Scientist: A binder must displace water from this site's mix of charged loops, rings and exposed backbone. Which side chains repay that cost? The target is a CHCC-type zinc finger domain-containing protein from Alphaproteobacteria.

Its sequence: MLECTSLYQNNKGETLEKLPKITNDEGKKRIVISYKKFNCLGASPPHDHPHIYLDMGEKEDIICPYCGTNFEYKA

The starting minibinder, 93 residues long: PPGMSFDEASARVADEMRAEGAPEKAVMIVRYMGINIFKQNGGRVDDAMARLLRDRIDETAEKSGDKEFAAMKDEILRLADRFIRLVRDYMNQ

Modelled complex:
């Protein structure tokens, strides 16, 4: 997985620090991560879906609506 | 043996669904969720893949919190069934 070093902005146009970009090239149902804010690409380019910002908020998991990957938070 | 790869077949079927007027978001969901389930299913396009894809669409509609997805769920399910059938046909030519 290659990390892109671009600056991210949230819905309000605020510049965020570099957010992780996550791919699911292996087709796993579930991926465990140590953070709640990230971008899902689905797969490595050129097979990626539209990049989508996901934020678990107070929850401990989230499902990407494009690829169906279940991301679980564990510190 | 002749036949399309999954990548070629999935792209072809996605284009066909677009040409028939399917909403672009639904087409993208089916294609990319289909790619994920294809890998999860060991690269086989069979009845097990179809069941896994339907189950994942149901789970995503229930748990993602994406209201647009939930509103489109029945169309996504119809397109998913069609996607599996057509992709299988193209791969088995």
């Amino acid at each position: 997985m290659l990390e892109c070093t671009s600056l991210y902005q949230n819905n309000k146009g605020e510049t965020l620090e570099k957010l992780p970009k996550i791919t699911n090239d292996e087709g796993k149902k579930r991926i465990v991560i140590s953070y709640k804010k990230f971008n899902c690409l689905g797969a490595s380019p050129p097979h990626d879906h539209p990049h989508i910002y996901l934020d678990m908020g107070e929850k401990e998991d989230i499902i990407c609506p494009y690829c169906g990957t279940n991301f679980e938070y564990k510190a | 043996p002749p036949g399309m790869s999954f990548d070629e077949a999935s792209a072809r079927v996605a284009d066909e669904m677009r040409a028939e007027g399917a909403p672009e978001k639904a087409v993208m969901i089916v294609r990319y969720m289909g790619i994920n389930i294809f890998k999860q299913n060991g690269g086989r396009v069979d009845d097990a893949m179809a069941r896994l894809l339907r189950d994942r669409i149901d789970e995503t509609a229930e748990k993602s919190g994406d209201k647009e997805f939930a509103a489109m769920k029945d169309e996504i399910l119809r397109l998913a069934d069609r996607f599996i059938r057509l992709v299988r046909d193209y791969m088995n030519q």

Colleague: Every structure and outcome here is computed, with no experimental confirmation. The binder's second helix lies against target D25 to G27, D48 to P50 and Y66 to G68, while its third helix reaches I63. Mutations are always in the binder, and each variant is compared with the parent sequence, the best so far.

Scientist: Binder N36 rests on target G27, and loop residue S64 grazes target I63. Would N to E at position 36, with S to N at position 64, hurt binding?

Colleague: Yes, it's predicted to hurt badly. E36 meets target C67 and N64 gains hydrogen bonds, but binder K39 loses its bond to target D25. An acid near that acidic loop may be unwelcome.

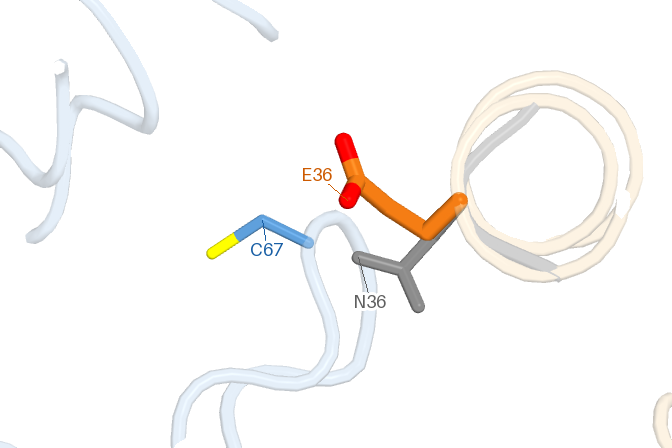
N to E at position 36 near target C67, with the old binder overlaid on the new pose: old side chain gray, new orange, target residues blue. These views use one predicted model apiece and draw its polar contacts as dashes; a bond that most other predictions lack is treated as absent in the text.

Scientist: Binder Q40 skims target G27 and K29, and K63 contacts target I63. What's your verdict on Q to S at position 40 with K to Q at position 63?

Colleague: Unfavourable; predicted binding drops sharply. S40 touches target G27, Q63 keeps I63, and binder M33 leaves G68. That hardly explains the loss.

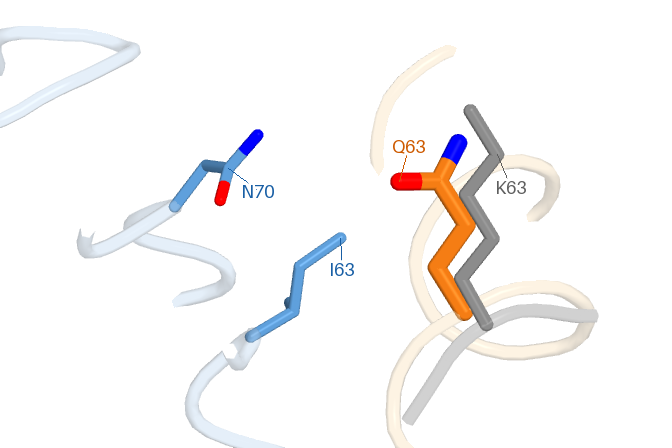
K to Q at position 63, with target I63 and N70.

Scientist: Binder M28 sits against target P50 and Y66. Is M to F at position 28 predicted to be a gain-of-affinity mutation?

Colleague: No, it reduces modelled affinity. F28 keeps both partners, but binder Y32 loses P50. Perhaps a rigid ring fits less readily than flexible methionine.

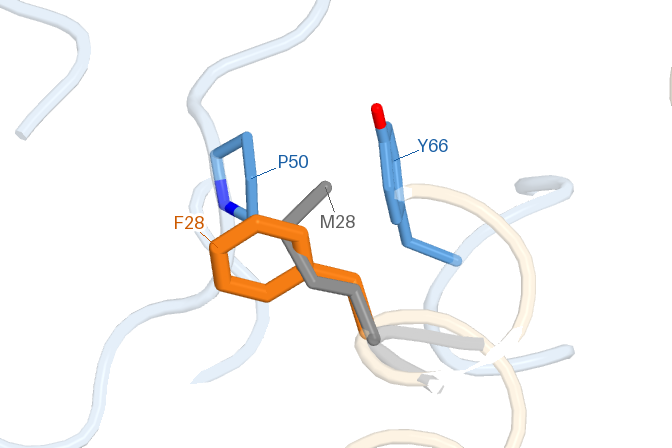
M to F at position 28, with target P50 and Y66.

Scientist: Binder N36 touches target G27, and T60 touches target I63. Is binding preserved, improved or reduced by N to S at position 36 with T to F at position 60?

Colleague: Greatly reduced, in the prediction. F60 spreads over target I63 to P65, while S36 hardly reaches anything and binder K39 loses its bond to D25. Either mutation could be responsible.

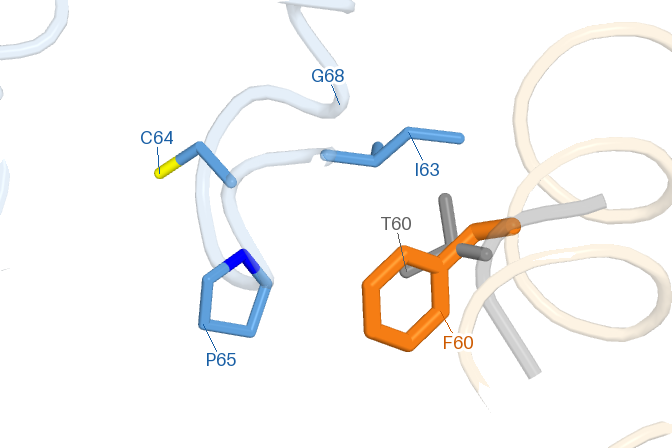
T to F at position 60, with target I63, C64, P65 and G68.

Scientist: Binder Y32 covers target D48 to P50. M33 touches target C67 and G68, with a backbone-to-backbone hydrogen bond to Y66. With Y to A at position 32 and M to K at position 33, is predicted binding weaker or stronger?

Colleague: It's predicted to be stronger, and this becomes the parent sequence. A32 nestles against target H49, Y66 and C67, while K33 hydrogen-bonds to the backbone of P65 and Y66. Less bulk may let the helix settle where lysine reaches carbonyl oxygens, though the pair shares the credit.

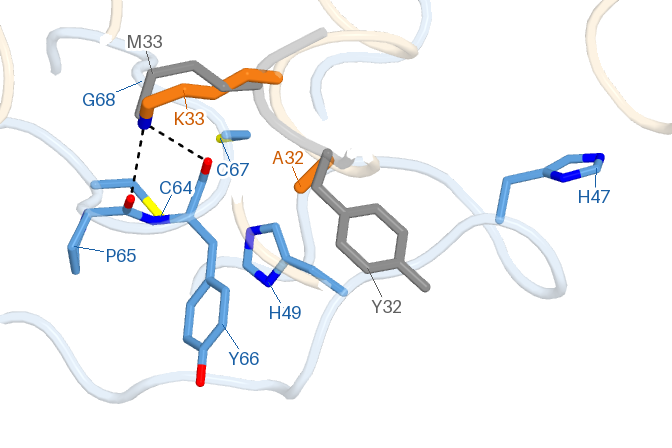
Y to A at position 32 and M to K at position 33, with target H49 and C64 to G68.

Scientist: Binder K33 has those hydrogen bonds, and T60 now rests on target P65. Does K to V at position 33, with T to S at position 60, weaken or strengthen modelled binding?

Colleague: The prediction is that it weakens. V33 keeps only target C67, and S60 makes glancing contacts. Both side chains shrink, which may loosen the fit.

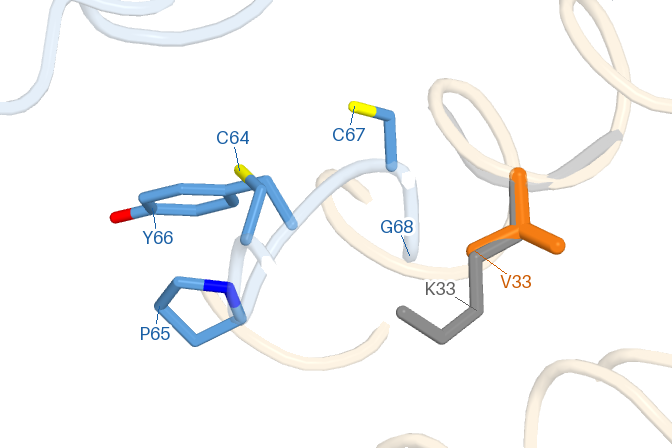
K to V at position 33, with target C64 to G68.

Scientist: Binder A32 adjoins target H49, Y66 and C67. Would A to L at position 32 hurt?

Colleague: Yes, a large loss is predicted. L32 loses target C67, and binder K33 trades its bond to Y66 for one to C64. The space seems to suit a small residue.

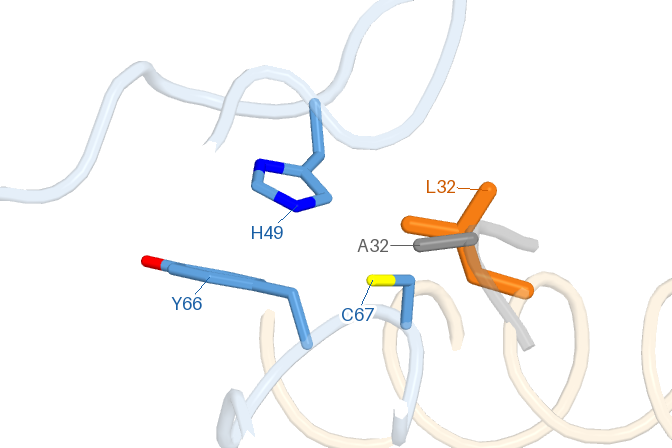
A to L at position 32, with target H49, Y66 and C67.

Scientist: Binder R56 contacts target G68, near the similarly charged K29. Your verdict on R to F at position 56?

Colleague: Very unfavourable for computed binding. No reliable arrangement of the complex emerges, so the cause is uncertain. A flexible polar chain may suit this exposed backbone better.

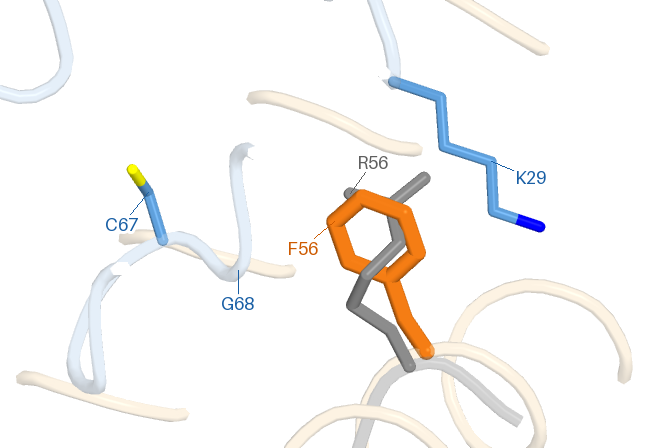
R to F at position 56, with target K29, C67 and G68.

Scientist: Binder F69, in the fourth helix, brushes target P65. Does F to E at position 69 raise computed affinity?

Colleague: No, predicted affinity is about unchanged, so the parent stays. E69 meets target P65, and binder K33 loses its hydrogen bonds. This edge apparently needs no ring.

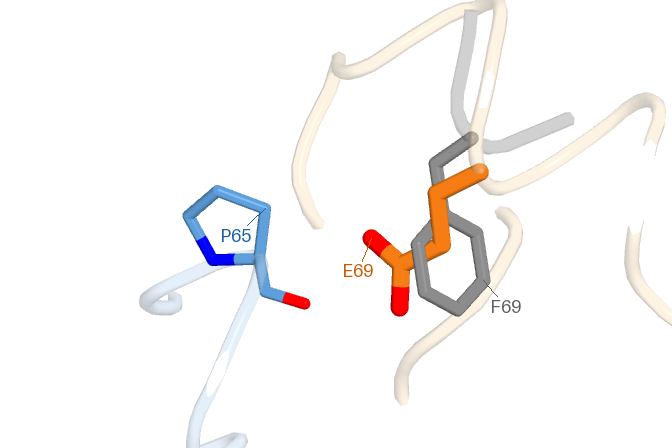
F to E at position 69, with target P65.

Scientist: Binder R31 grazes target H47, and K33 bonds to the target backbone. How does binding fare with R to N at position 31 and K to I at position 33?

Colleague: Preserved, as modelled, with no change of parent. N31 has no stable partner, I33 touches target C67, and binder R56 gains a bond to C67's backbone. The lysine's bonds seem replaceable.

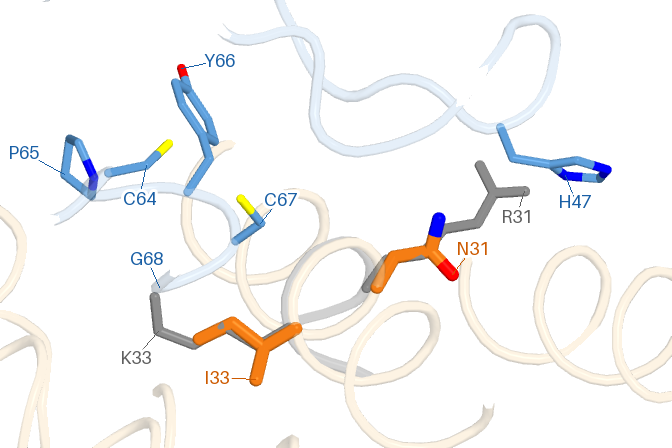
R to N at position 31 and K to I at position 33, with target H47 and C64 to G68.

Scientist: Binder E59 contacts target I63, and loop residue D66 contacts target P65. Is E to T at position 59, with D to K at position 66, expected to be weaker or stronger?

Colleague: Weaker, by the prediction. T59 scarcely reaches target I63, and K66 finds no lasting contact. Thinner coverage of that hydrophobic patch could explain it.

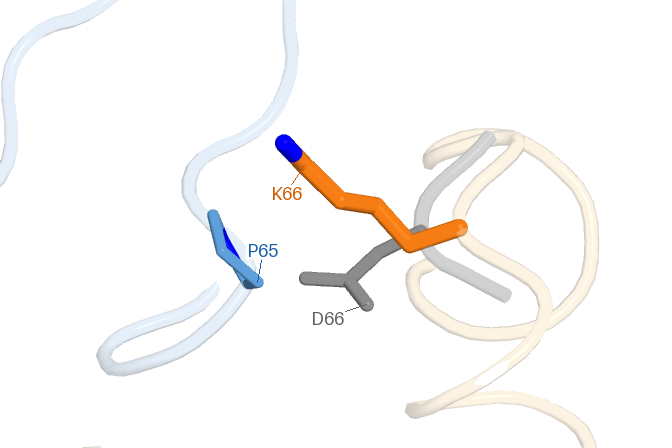
D to K at position 66, with target P65.

Scientist: Binder K25 leans on target Y66, whose backbone K33 engages. Does K to T at position 25, with K to Y at position 33, weaken or strengthen computed binding?

Colleague: It weakens predicted binding greatly, leaving no trustworthy pose. Tyrosine might crowd the site, but the two effects can't be separated.

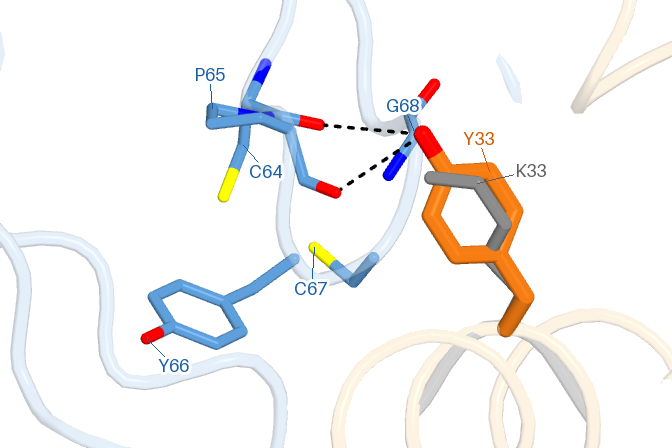
K to Y at position 33, with target C64 to G68.

Scientist: Binder K63 now only skims target I63. Would K to Q at position 63 hurt by itself?

Colleague: No real effect is predicted, so the parent stands. Q63 lies against target I63. That casts suspicion on serine 40 in the earlier pair, although the parent then was different.

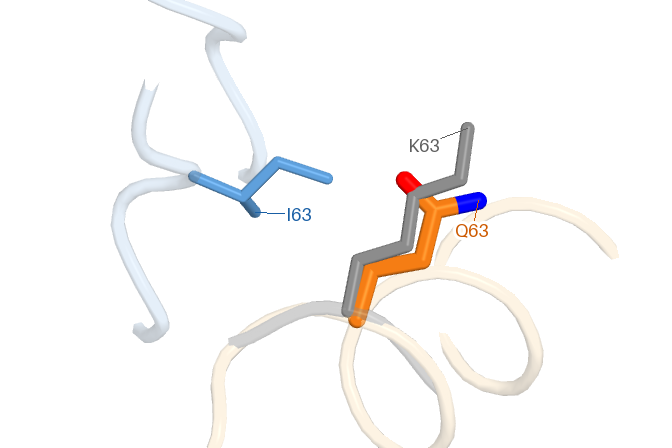
K to Q at position 63, with target I63.

Scientist: Binder S64 grazes target I63. What verdict would you give S to P at position 64?

Colleague: Unfavourable; modelled binding goes down. P64 makes no consistent contact, and binder E59 loses target I63. Proline may distort the binder's loop.

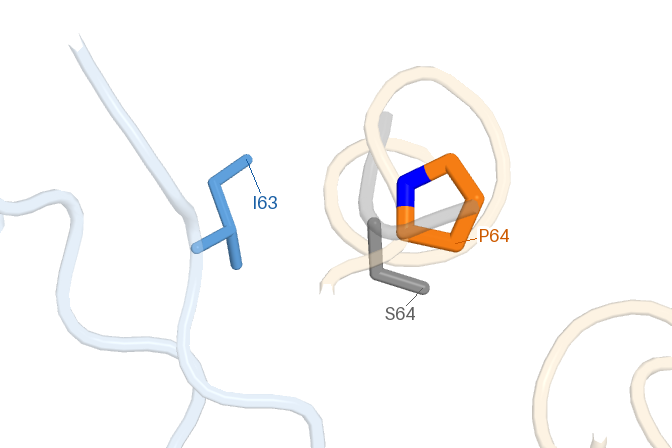
S to P at position 64, with target I63.

Scientist: Binder K33 bonds to target P65 and Y66, and E59 touches target I63. Is K to H at position 33, with E to A at position 59, expected to gain affinity?

Colleague: No, computed affinity holds level, and the parent remains. H33 keeps a bond to target Y66, while A59 hardly meets I63. New bonds from binder N36 to target C67 and T69 may compensate.

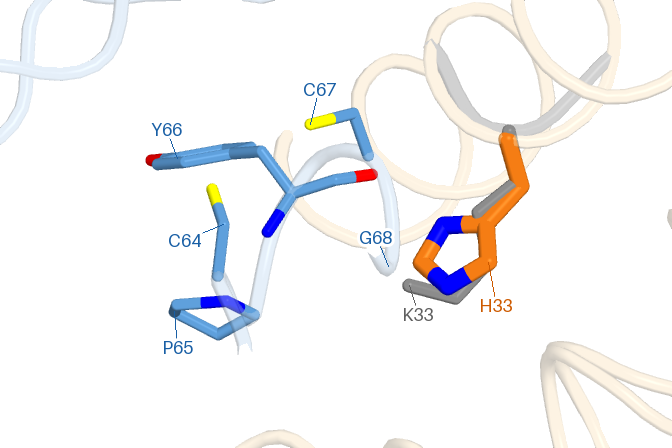
K to H at position 33, with target C64 to G68.

Scientist: Binder I29 sits on target Y66. Does I to L at position 29 preserve, improve or reduce binding?

Colleague: It's expected to reduce it. L29 still touches target Y66, but binder K25 and M28 lose that ring. Leucine's different branching may displace it.

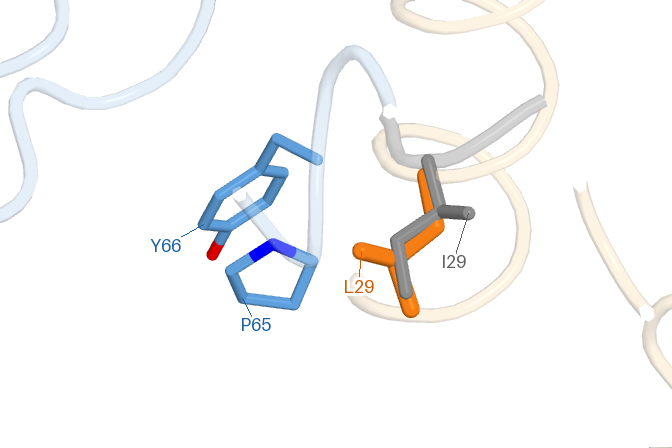
I to L at position 29, with target P65 and Y66.

Scientist: Binder D7, in the first helix, touches target H47. K39 contacts target D25 and E26, hydrogen-bonding to D25's backbone. Is D to A at position 7, with K to V at position 39, predicted to be weaker or stronger?

Colleague: Stronger, as modelled, and both mutations enter the parent sequence. A7 just brushes target H47, and V39 lies on E26 and G27. Shedding charges may lower the cost of displacing water, but neither mutation is tested alone.

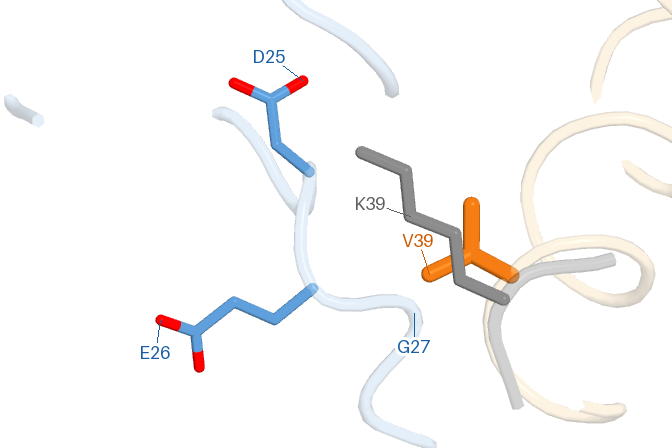
K to V at position 39, with target D25, E26 and G27.

Scientist: Binder I29 still rests on target Y66. Does I to A at position 29 weaken or strengthen modelled binding?

Colleague: It strengthens predicted binding and is carried forward. A29 keeps target Y66, while binder N36 gains G27 and R56 bonds to C67's backbone. A methyl group probably seats the helix better than isoleucine or leucine does.

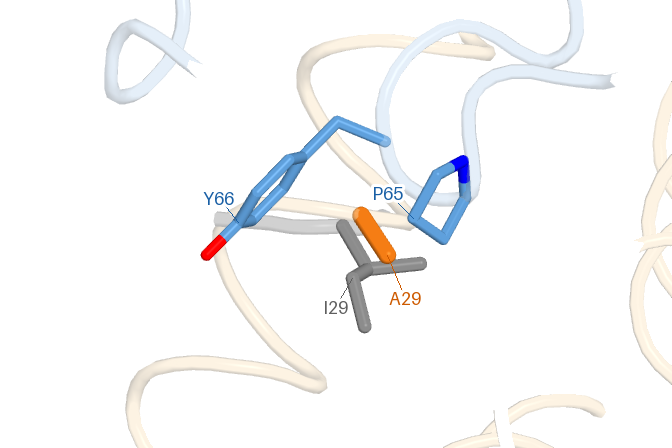
I to A at position 29, with target P65 and Y66.

Scientist: Binder A29 touches target Y66, and F69 skims target P65. Would A to E at position 29, with F to W at position 69, hurt?

Colleague: Yes, it's predicted to hurt. W69 covers target P65 and Y66, but E29 only grazes them, and binder E59 loses a salt bridge to target K29. Charge or added bulk could be at fault.

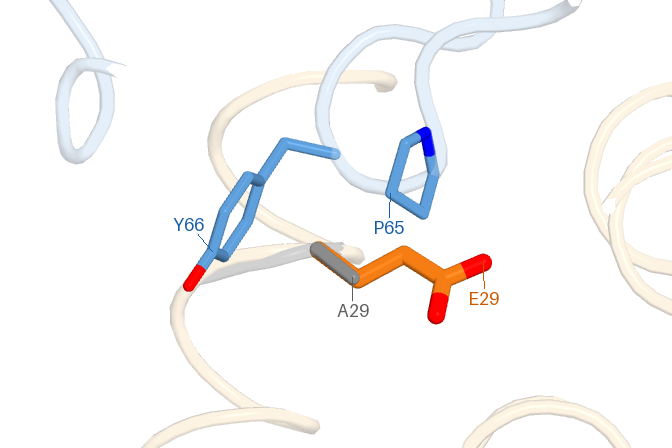
A to E at position 29, with target P65 and Y66.

Scientist: Which design comes out best overall?

Colleague: The one with A7, A29, A32, K33 and V39. It has a confidently modelled interface and is predicted to bind far better than the start.

Its sequence: PPGMSFAEASARVADEMRAEGAPEKAVMAVRAKGINIFVQNGGRVDDAMARLLRDRIDETAEKSGDKEFAAMKDEILRLADRFIRLVRDYMNQ

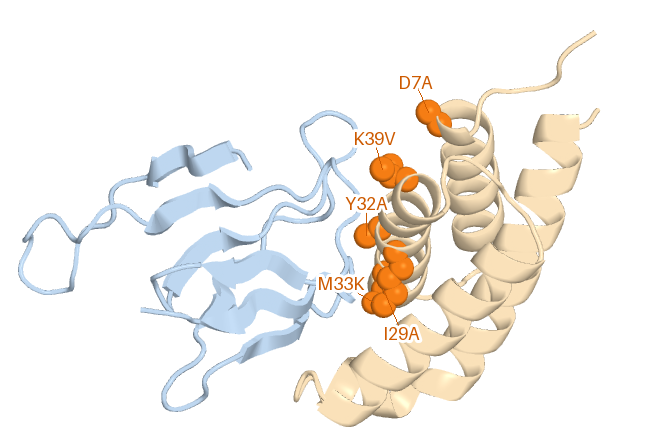
The final complex, target pale blue and binder pale orange, with side chains that differ from the start as orange spheres.

Scientist: So what does this target want?

Colleague: The predictions favor a close fit of the second helix around target Y66, with flexible methionine at binder position 28 and alanines at 29 and 32. Lysine at 33 reaches the target backbone, though isoleucine and histidine are tolerated in paired mutations. Binder N36 and V39 cover the target's acidic loop, with valine favored alongside alanine at 7. Binder R56 bonds to target C67's backbone, E59 pairs with target K29, and T60, K63, S64 and D66 cover target I63 and P65.

The predictions argue against leucine at binder 29 or 32, phenylalanine at 28 or 56, and proline at 64. At the centre of this site, leaving room appears to matter more than adding hydrophobic bulk.